# Fitting antibody loops to the pocket and rim of FPR2

The peptidyl-prolyl cis-trans isomerase FPR2 poses a mixed chemical problem: its pocket is aromatic and hydrophobic, while the surrounding surface carries lysines, arginines and exposed backbone. A binder must compensate for any water it strips from those polar groups. Every structure and binding effect described here is computed, not measured.

Target sequence: MMFNIYLFVTFFSTILAGSLSDLEIGIIKRIPVEDCLIKAMPGDKVKVHYTGSLLESGTVFDSSYSRGSPIAFELGVGRVIKGWDQGVAGMCVGEKRKLQIPSSLAYGERGVPGVIPPSADLVFDVELVDVKSAA

Starting antibody Fv: VH: QVQLVQSGAEVKKPGASVKVSCKAFGYTFLKYGIHWVRQAPGQGLEWVGWIMNPPYVINYAQKFQGRVTMTRDTSISTAYMELSRLRSDDTAVYYCARNGDKGYSMAIWGQGTMVTVSS VL: DIQMTQSPSSVSASVGDRVTIACRASESIDNNLNWYQQRPGKAPQLLIYAASNLQSGVPSRFSGSGSGTDFTLTINSLQPEDFATYYCQQYDWNPWTFGGGTKLEIK

A model of the two together, with the target as the first chain:
């Protein structure tokens, strides 16, 4: 009798950190096409409200709502993590999305010490508040 | 009590680099971002850049891009700003500041570090 | 970049006077404006955030008003310790920018 139970023993848990392979975009609030007068495009200046959390634990690490002001940044030029530059592009003003961001499109194996663990996948609920087109 | 304590004054020659430190006390260092602001003698305030919390990566004002590096050492609650290829018009007091809980106000300021660039 | 214009560049006033300082943005910044006080030889201190909200510990003789492009800082009943330079600063769009400052001299 071939006893090969040694193969199964100790290996199943060592790779659980950072389980997302790609950016996942969910629509929380859709804007009908006829009401989407302006879309966020790379190069635009955008204002975004958000709540950010760790995917694994659900722990919220920040929210622009608690500060009372959306963040403002230039889209598509690396002012924010890659998952945001990709996930906010194409939003209509007033649209809300859930961005599930793999660590490779966030802070990677380094994380942000004391805030974002190494290899952490992130969740952001985002709302596009305003767009100022590139001039 | 919350405070930011900066390293001492520096005198540099053109072409050199300077690294200013900013040590935080009395709060959870990584809960807040750090801005850097400079003031040339007799002049106004000029924003240099920041290290802020997610979702940001580090941002520099365009005029400093390529010459400034901002870092943090979380083990000693210290932020750093390094400015390279110094010019005489980089002579200024350099401040670090922590954001407040509301908006993007600069609620807590370091005492400033005078950097003098002279030949 | 959003340009912030302060006026006047300097003002002389007496203890007890009411002083107003104007700040104008080159485009609408809603209420995303802070005011700072800088005493000679000292770091700036936050006075007012979000155009009109007094920072904790700031005397009530200071007030801010305005939205959009036009903002004012008012000091009622000027005190000797109010001798300083005052800066407005917008945080609506990156990069954050300051006004040129208003130097308040007390006679």
């Amino acid at each position: 009798m071939m006893f090969n139970i040694y193969l199964f023993v100790t290996f199943f848990s060592t790779i659980l950190a950072g389980s997302l392979s790609d950016l996942e975009i969910g629509i929380i609030k859709r804007i009908p096409v006829e009401d989407c007068l302006i879309k966020a495009m790379p190069g635009d200046k955008v204002k975004v409200h958000y709540t950010g959390s760790l995917l694994e634990s659900g722990t919220v690490f920040d929210s622009s709502y608690s500060r009372g002001s959306p963040i403002a940044f230039e889209l598509g030029v690396g002012r924010v993590i890659k998952g945001w530059d990709q996930g906010v592009a194409g939003m209509c003003v007033g649209e809300k999305r859930k961005l599930q961001i793999p660590s490779s499109l966030a802070y990677g194996e380094r994380g942000v010490p004391g805030v974002i663990p190494p290899s952490a996948d992130l969740v952001f609920d985002v709302e596009l508040v305003d767009v100022k087109s590139a001039a | 009590q919350v405070q930011l304590v900066q390293s001492g004054a520096e005198v540099k020659k053109p072409g050199a680099s300077v690294k200013v430190s900013c040590k935080a006390f009395g709060y959870t260092f990584l809960k807040y971002g750090i801005h850097w602001v400079r003031q040339a003698p007799g002049q106004g305030l000029e924003w240099v850049g920041w290290i802020m919390n997610p979702p940001y990566v580090i941002n520099y004002a365009q005029k400093f891009q390529g010459r400034v590096t901002m870092t943090r050492d979380t083990s000693i609650s210290t932020a750093y700003m390094e400015l390279s290829r110094l010019r005489s018009d980089d002579t200024a007091v350099y401040y670090c500041a922590r954001n407040g809980d509301k908006g993007y106000s600069m609620a807590i300021w370091g005492q400033g570090t005078m950097v003098t660039v002279s030949s | 970049d959003i340009q912030m214009t302060q006026s006047p560049s300097s003002v002389s006033a007496s203890v007890g006077d009411r002083v107003t300082i104007a700040c104008r943005a080159s485009e609408s910044i809603d209420n995303n404006l802070n005011w700072y006080q800088q005493r000679p030889g000292k770091a700036p201190q936050l006075l007012i955030y979000a155009a009109s909200n007094l920072q904790s510990g700031v005397p009530s003789r200071f007030s801010g008003s305005g939205s959009g492009t036009d903002f004012t800082l008012t000091i009622n009943s000027l005190q000797p310790e109010d001798f300083a330079t005052y800066y407005c600063q917008q945080y609506d769009w990156n990069p954050w920018t300051f006004g040129g400052g208003t130097k308040l001299e007390i006679k």

Binder residues are marked HC (heavy chain) or LC (light chain), and unmarked residues belong to the target. Numbering is sequential along each chain. Initially, CDR-H2 occupies the pocket, CDR-H1 and CDR-H3 flank it, and the LC meets a lysine-rich sheet. Each variant is compared with the reference, the best design so far.

## The rim and the sheet

The first variant combines D to G at HC position 101, Y to R at LC position 91 and W to L at LC position 96. The original residues graze S66 and R67, S69, and A72, respectively. The change is predicted to hurt binding severely. No reliable pose emerges, and such faint contacts do not explain the loss.

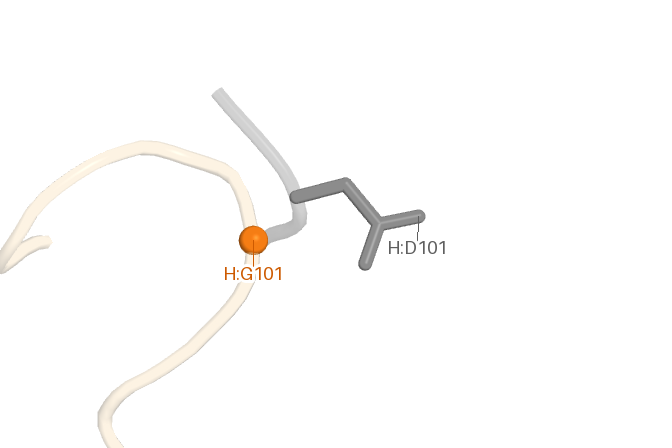
D to G at HC position 101, with the old side chain gray and the new orange; target residues, blue elsewhere, are too distant to appear. The close-ups each come from a single predicted structure, whose polar contacts are dashed; only those that persist from model to model count as bonds in the text.

HC L30 rests against P113, G114 and V115. L to T at this position seems to enhance predicted affinity, and the variant becomes the reference. Threonine retains G114 and V115, while the salt bridge to K132 passes from LC E27 to LC D92. A smaller, more polar residue may suit this loop.

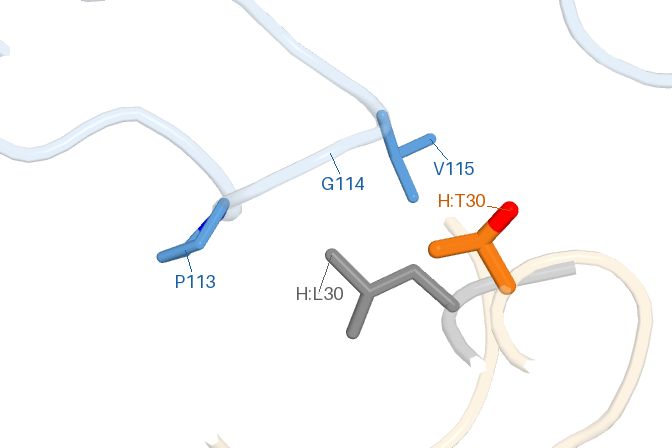
L to T at HC position 30, beside P113, G114 and V115.

E to Y at LC position 27 replaces a glutamate that only brushes K45. The prediction is no real gain or loss, so the reference stands. Tyrosine finds no lasting contact, suggesting a peripheral position.

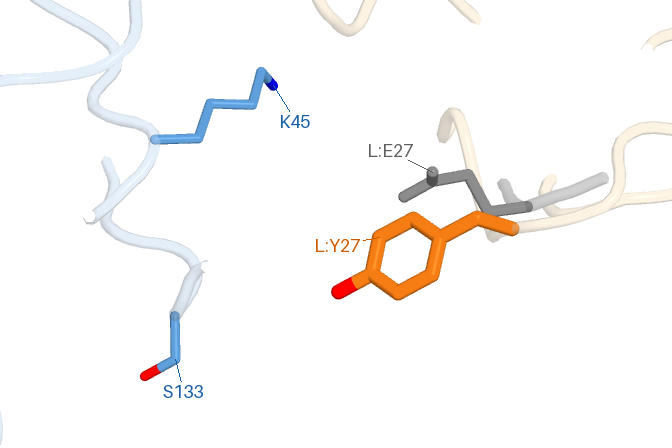
E to Y at LC position 27, with K45 and S133.

LC W93 lies across K45, V46, A72, F73 and K132. Introduced into the reference, W to V here produces a loss in predicted binding. Valine merely skims E74 and R79. LC D92 gains a salt bridge to K45, but the bridges to K47 and the hydrogen bond from HC Y104 to R67 disappear. The broad indole probably helps position the other contacts.

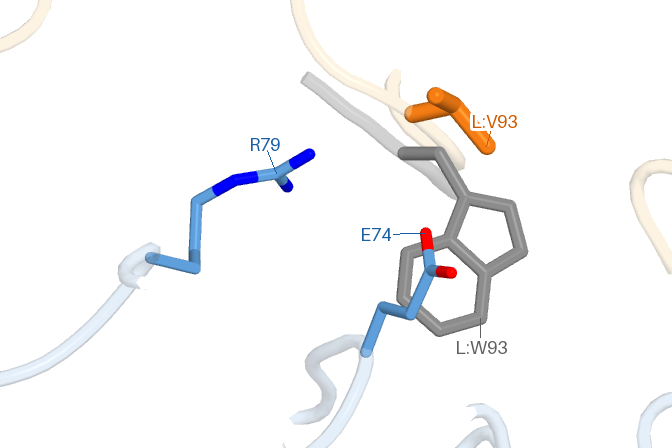
W to V at LC position 93, near E74 and R79, with the old binder superimposed on the new pose.

## The pocket and its approaches

N to E at HC position 53 accompanies Y to F at HC position 104. The asparagine grazes D62, while the tyrosine hydrogen-bonds to R67 and leans on I71. The change hurts modelled binding greatly, leaving no dependable pose. Repulsion from D62 and loss of the hydroxyl are both plausible causes.

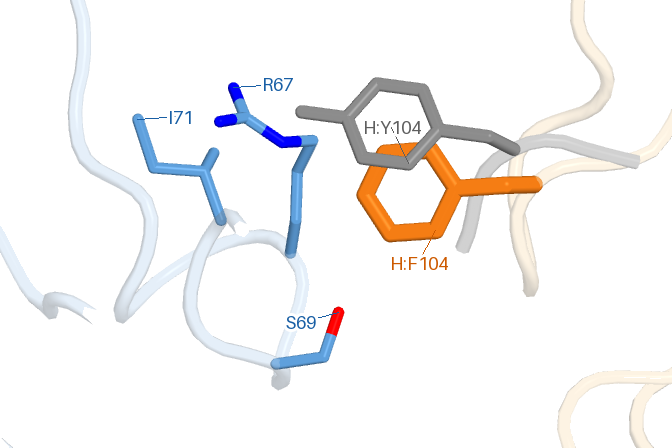
Y to F at HC position 104, overlaid on the reference pose beside R67, S69 and I71.

Another variant makes Y to I at HC position 56, D to S at LC position 30 and W to R at LC position 93. The tyrosine contacts I71, V80 and, through its backbone, Y107; the aspartate pairs with K47; the tryptophan covers the sheet. Together the edits seem to diminish predicted affinity sharply. The pose is unresolved, though adding positive charge near lysines is probably unfavorable.

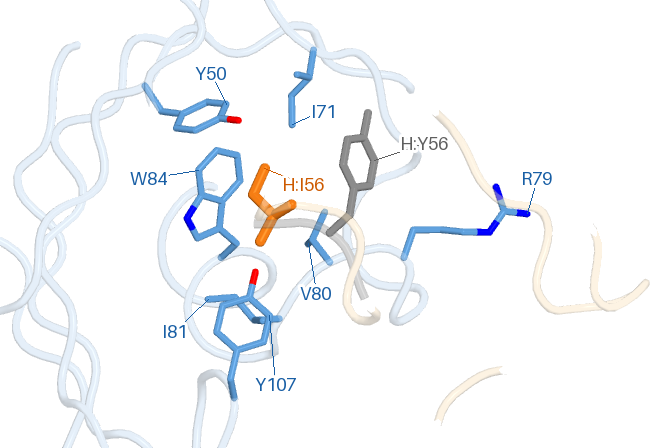
Y to I at HC position 56, among I71, V80 and Y107.

V to W at HC position 57 comes with E to W at LC position 27 and W to I at LC position 93. The valine bonds backbone to backbone with R79 and touches V80 and I81, while both LC residues face K45. The variant is dropped, with far worse predicted binding. It cannot be placed reliably, perhaps through crowding or loss of the sheet-covering indole.

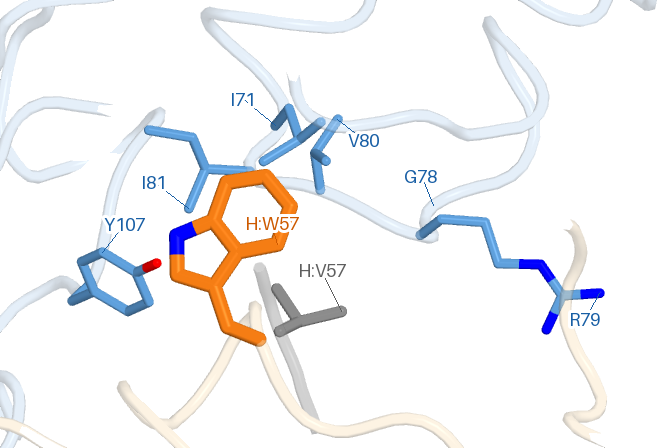
V to W at HC position 57, overlaid on the reference pose near R79, V80 and I81.

P to M at HC position 55 is paired with Y to H at HC position 104. The proline sits among Y50, I71, W84 and F124, with backbone bonds to I81 and Y107; the tyrosine engages R67 and I71. The pair produces a gain in computed binding and is carried forward. In a shifted pose, methionine keeps the aromatic contacts, histidine bonds to the P70 backbone, and HC T30 bonds to the P113 backbone. Flexible methionine plausibly suits the pocket, but neither edit can be credited alone.

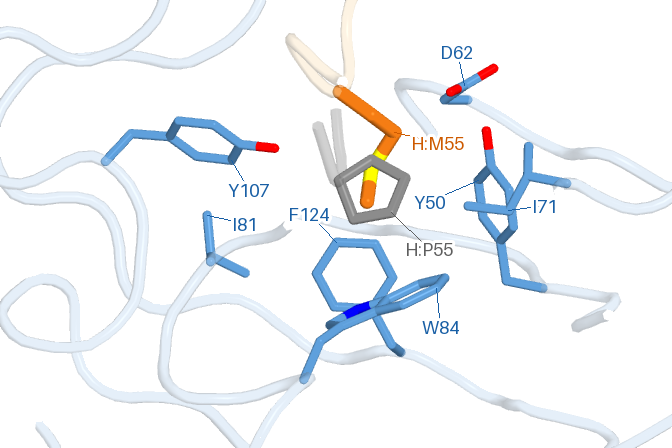
P to M at HC position 55, among Y50, W84, Y107 and F124.

HC N59 lightly touches A72 and R79. The N to P change here is predicted to hurt binding badly. No credible pose remains, possibly because proline removes a backbone hydrogen-bond donor and distorts CDR-H2.

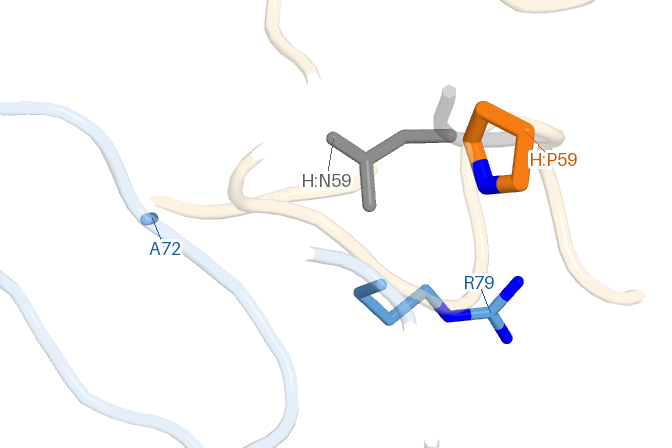
N to P at HC position 59, overlaid on the reference pose with A72 and R79.

The next HC edits are P to Y at position 54, M to W at 55 and H to L at 104. The outgoing residues meet D62 and V115, the aromatic pocket, and P70, respectively. The combination seems to diminish computed affinity greatly. Both new aromatics hydrogen-bond to D62, but tryptophan lacks the W84 contact, and leucine rests on S69 without bonding to P70. The large rings may fit poorly despite their added contacts.

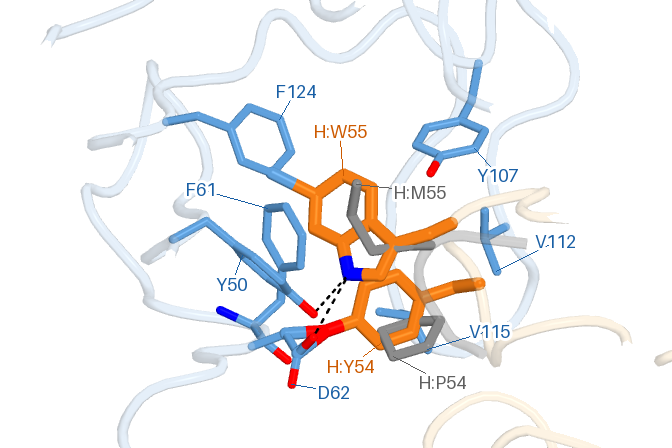
P to Y at HC position 54 and M to W at 55, with Y50, F61, D62 and F124.

## The flanking loops and their neighbors

T to M at HC position 30 replaces a residue touching V112 and bonded to the P113 backbone. This variant is set aside, as it is predicted to bind worse. Methionine reaches only V115, and HC K102 leaves R67. As with leucine, a larger nonpolar side chain appears less suitable.

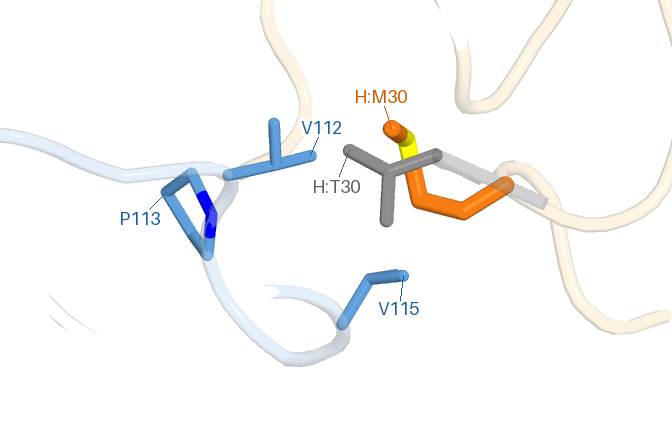
T to M at HC position 30, beside V112, P113 and V115.

M to A at HC position 55, G to Y at HC position 103 and E to Y at LC position 27 alter residues that respectively fill the pocket, bond to the R67 backbone and pair with K132. In the reference, they produce a large loss in modelled binding. No trustworthy pose results; alanine may leave the pocket underfilled.

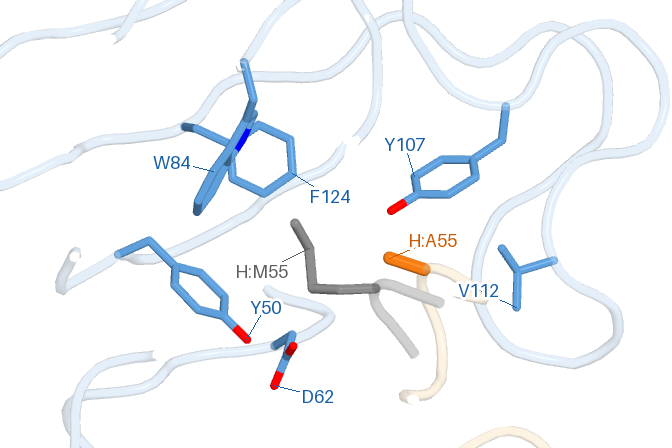
M to A at HC position 55, overlaid on the reference pose among Y50, W84 and F124.

H to Y at HC position 104 joins N to H at LC position 32 and D to E at LC position 92. The old residues bond to P70, brush S69 and pair with K47, respectively. The change hurts predicted binding. Yet tyrosine bonds to the backbone from S69 to I71, histidine skims G68 and S69, and glutamate retains K47, so the contacts offer no clear explanation.

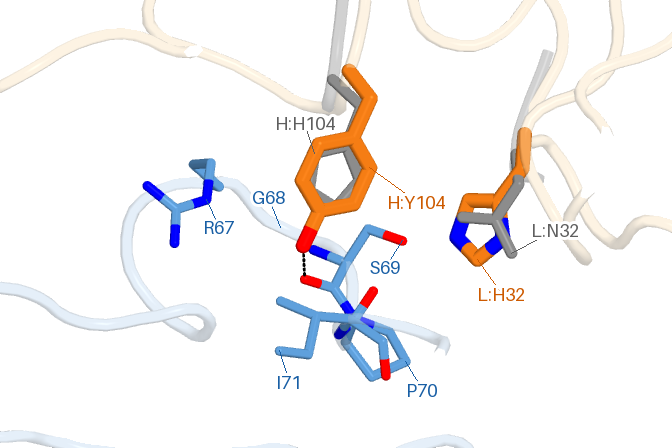
H to Y at HC position 104 and N to H at LC position 32, along R67 to I71.

A further HC variant carries M to P at position 55, Y to L at 56 and G to Y at 103. Methionine occupies the pocket, the old tyrosine now only grazes R79, and glycine bonds to the R67 backbone. These edits seem to enhance predicted affinity and are retained. Proline keeps Y50, W84 and F124; leucine nestles against V80, I81 and Y107; the new tyrosine covers R67, S69, P70 and I71. Fuller packing around the pocket is a likely reason, though no edit is isolated.

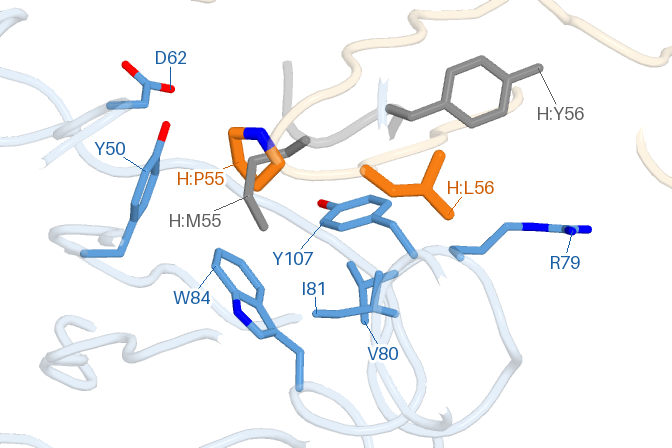
M to P at HC position 55 and Y to L at 56, with Y50, V80, I81, W84 and Y107.

D to Y at HC position 101 and D to T at LC position 92 replace aspartates that respectively brush R67 and form a salt bridge with K47. The variant is dropped, its computed binding far worse. Neither new residue holds a contact, and the pose shifts, separating HC P54 from F61 and HC P55 from F124. Losing the K47 anchor may contribute.

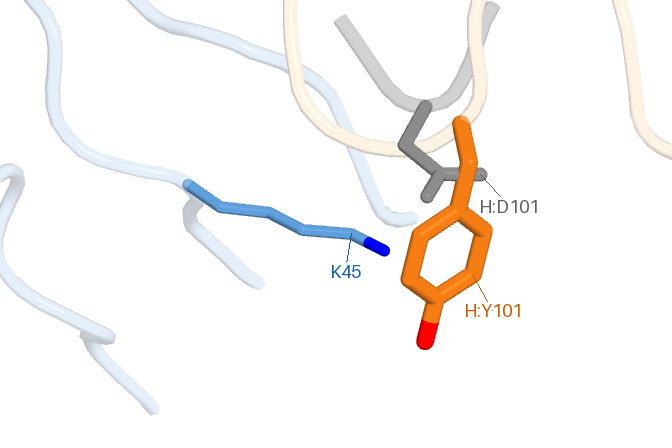
D to Y at HC position 101, with K45 drawn and the old binder superimposed on the new pose.

## The whole interface

The best design carries L to T at position 30, Y to L at 56, G to Y at 103 and Y to H at 104, all in the HC. Its interface is confidently modelled, and its predicted binding far exceeds that of the start.

Final sequence: VH: QVQLVQSGAEVKKPGASVKVSCKAFGYTFTKYGIHWVRQAPGQGLEWVGWIMNPPLVINYAQKFQGRVTMTRDTSISTAYMELSRLRSDDTAVYYCARNGDKYHSMAIWGQGTMVTVSS VL: DIQMTQSPSSVSASVGDRVTIACRASESIDNNLNWYQQRPGKAPQLLIYAASNLQSGVPSRFSGSGSGTDFTLTINSLQPEDFATYYCQQYDWNPWTFGGGTKLEIK

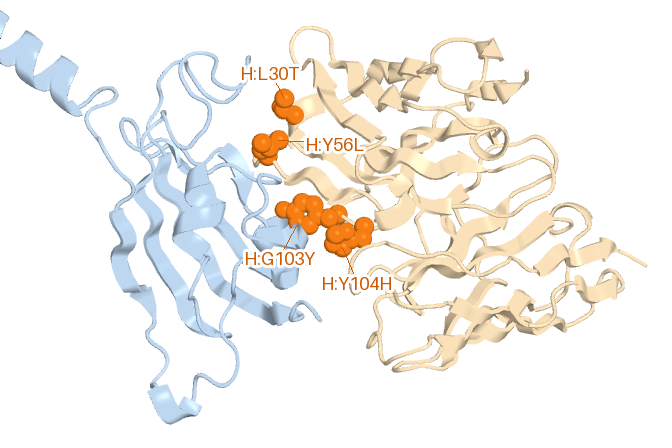
The final complex, with the target pale blue, the binder pale orange and side chains differing from the start as orange spheres.

The predictions favor moderately sized hydrophobic residues at the pocket: HC P54, proline or methionine at HC position 55, and HC L56. Around it they favor small, polar HC T30 near V115, HC Y103 across R67 to I71 with HC H104 alongside, aromatic LC W93 on the sheet, and acidic LC D92 opposite K47. Of these, only HC T30 and LC W93 are supported by single edits.

They disfavor larger nonpolar residues at HC position 30, proline at HC position 59 and loss of the LC W93 indole. Less certainly, combined edits warn against underfilling or crowding the pocket and against removing acids that face the lysines.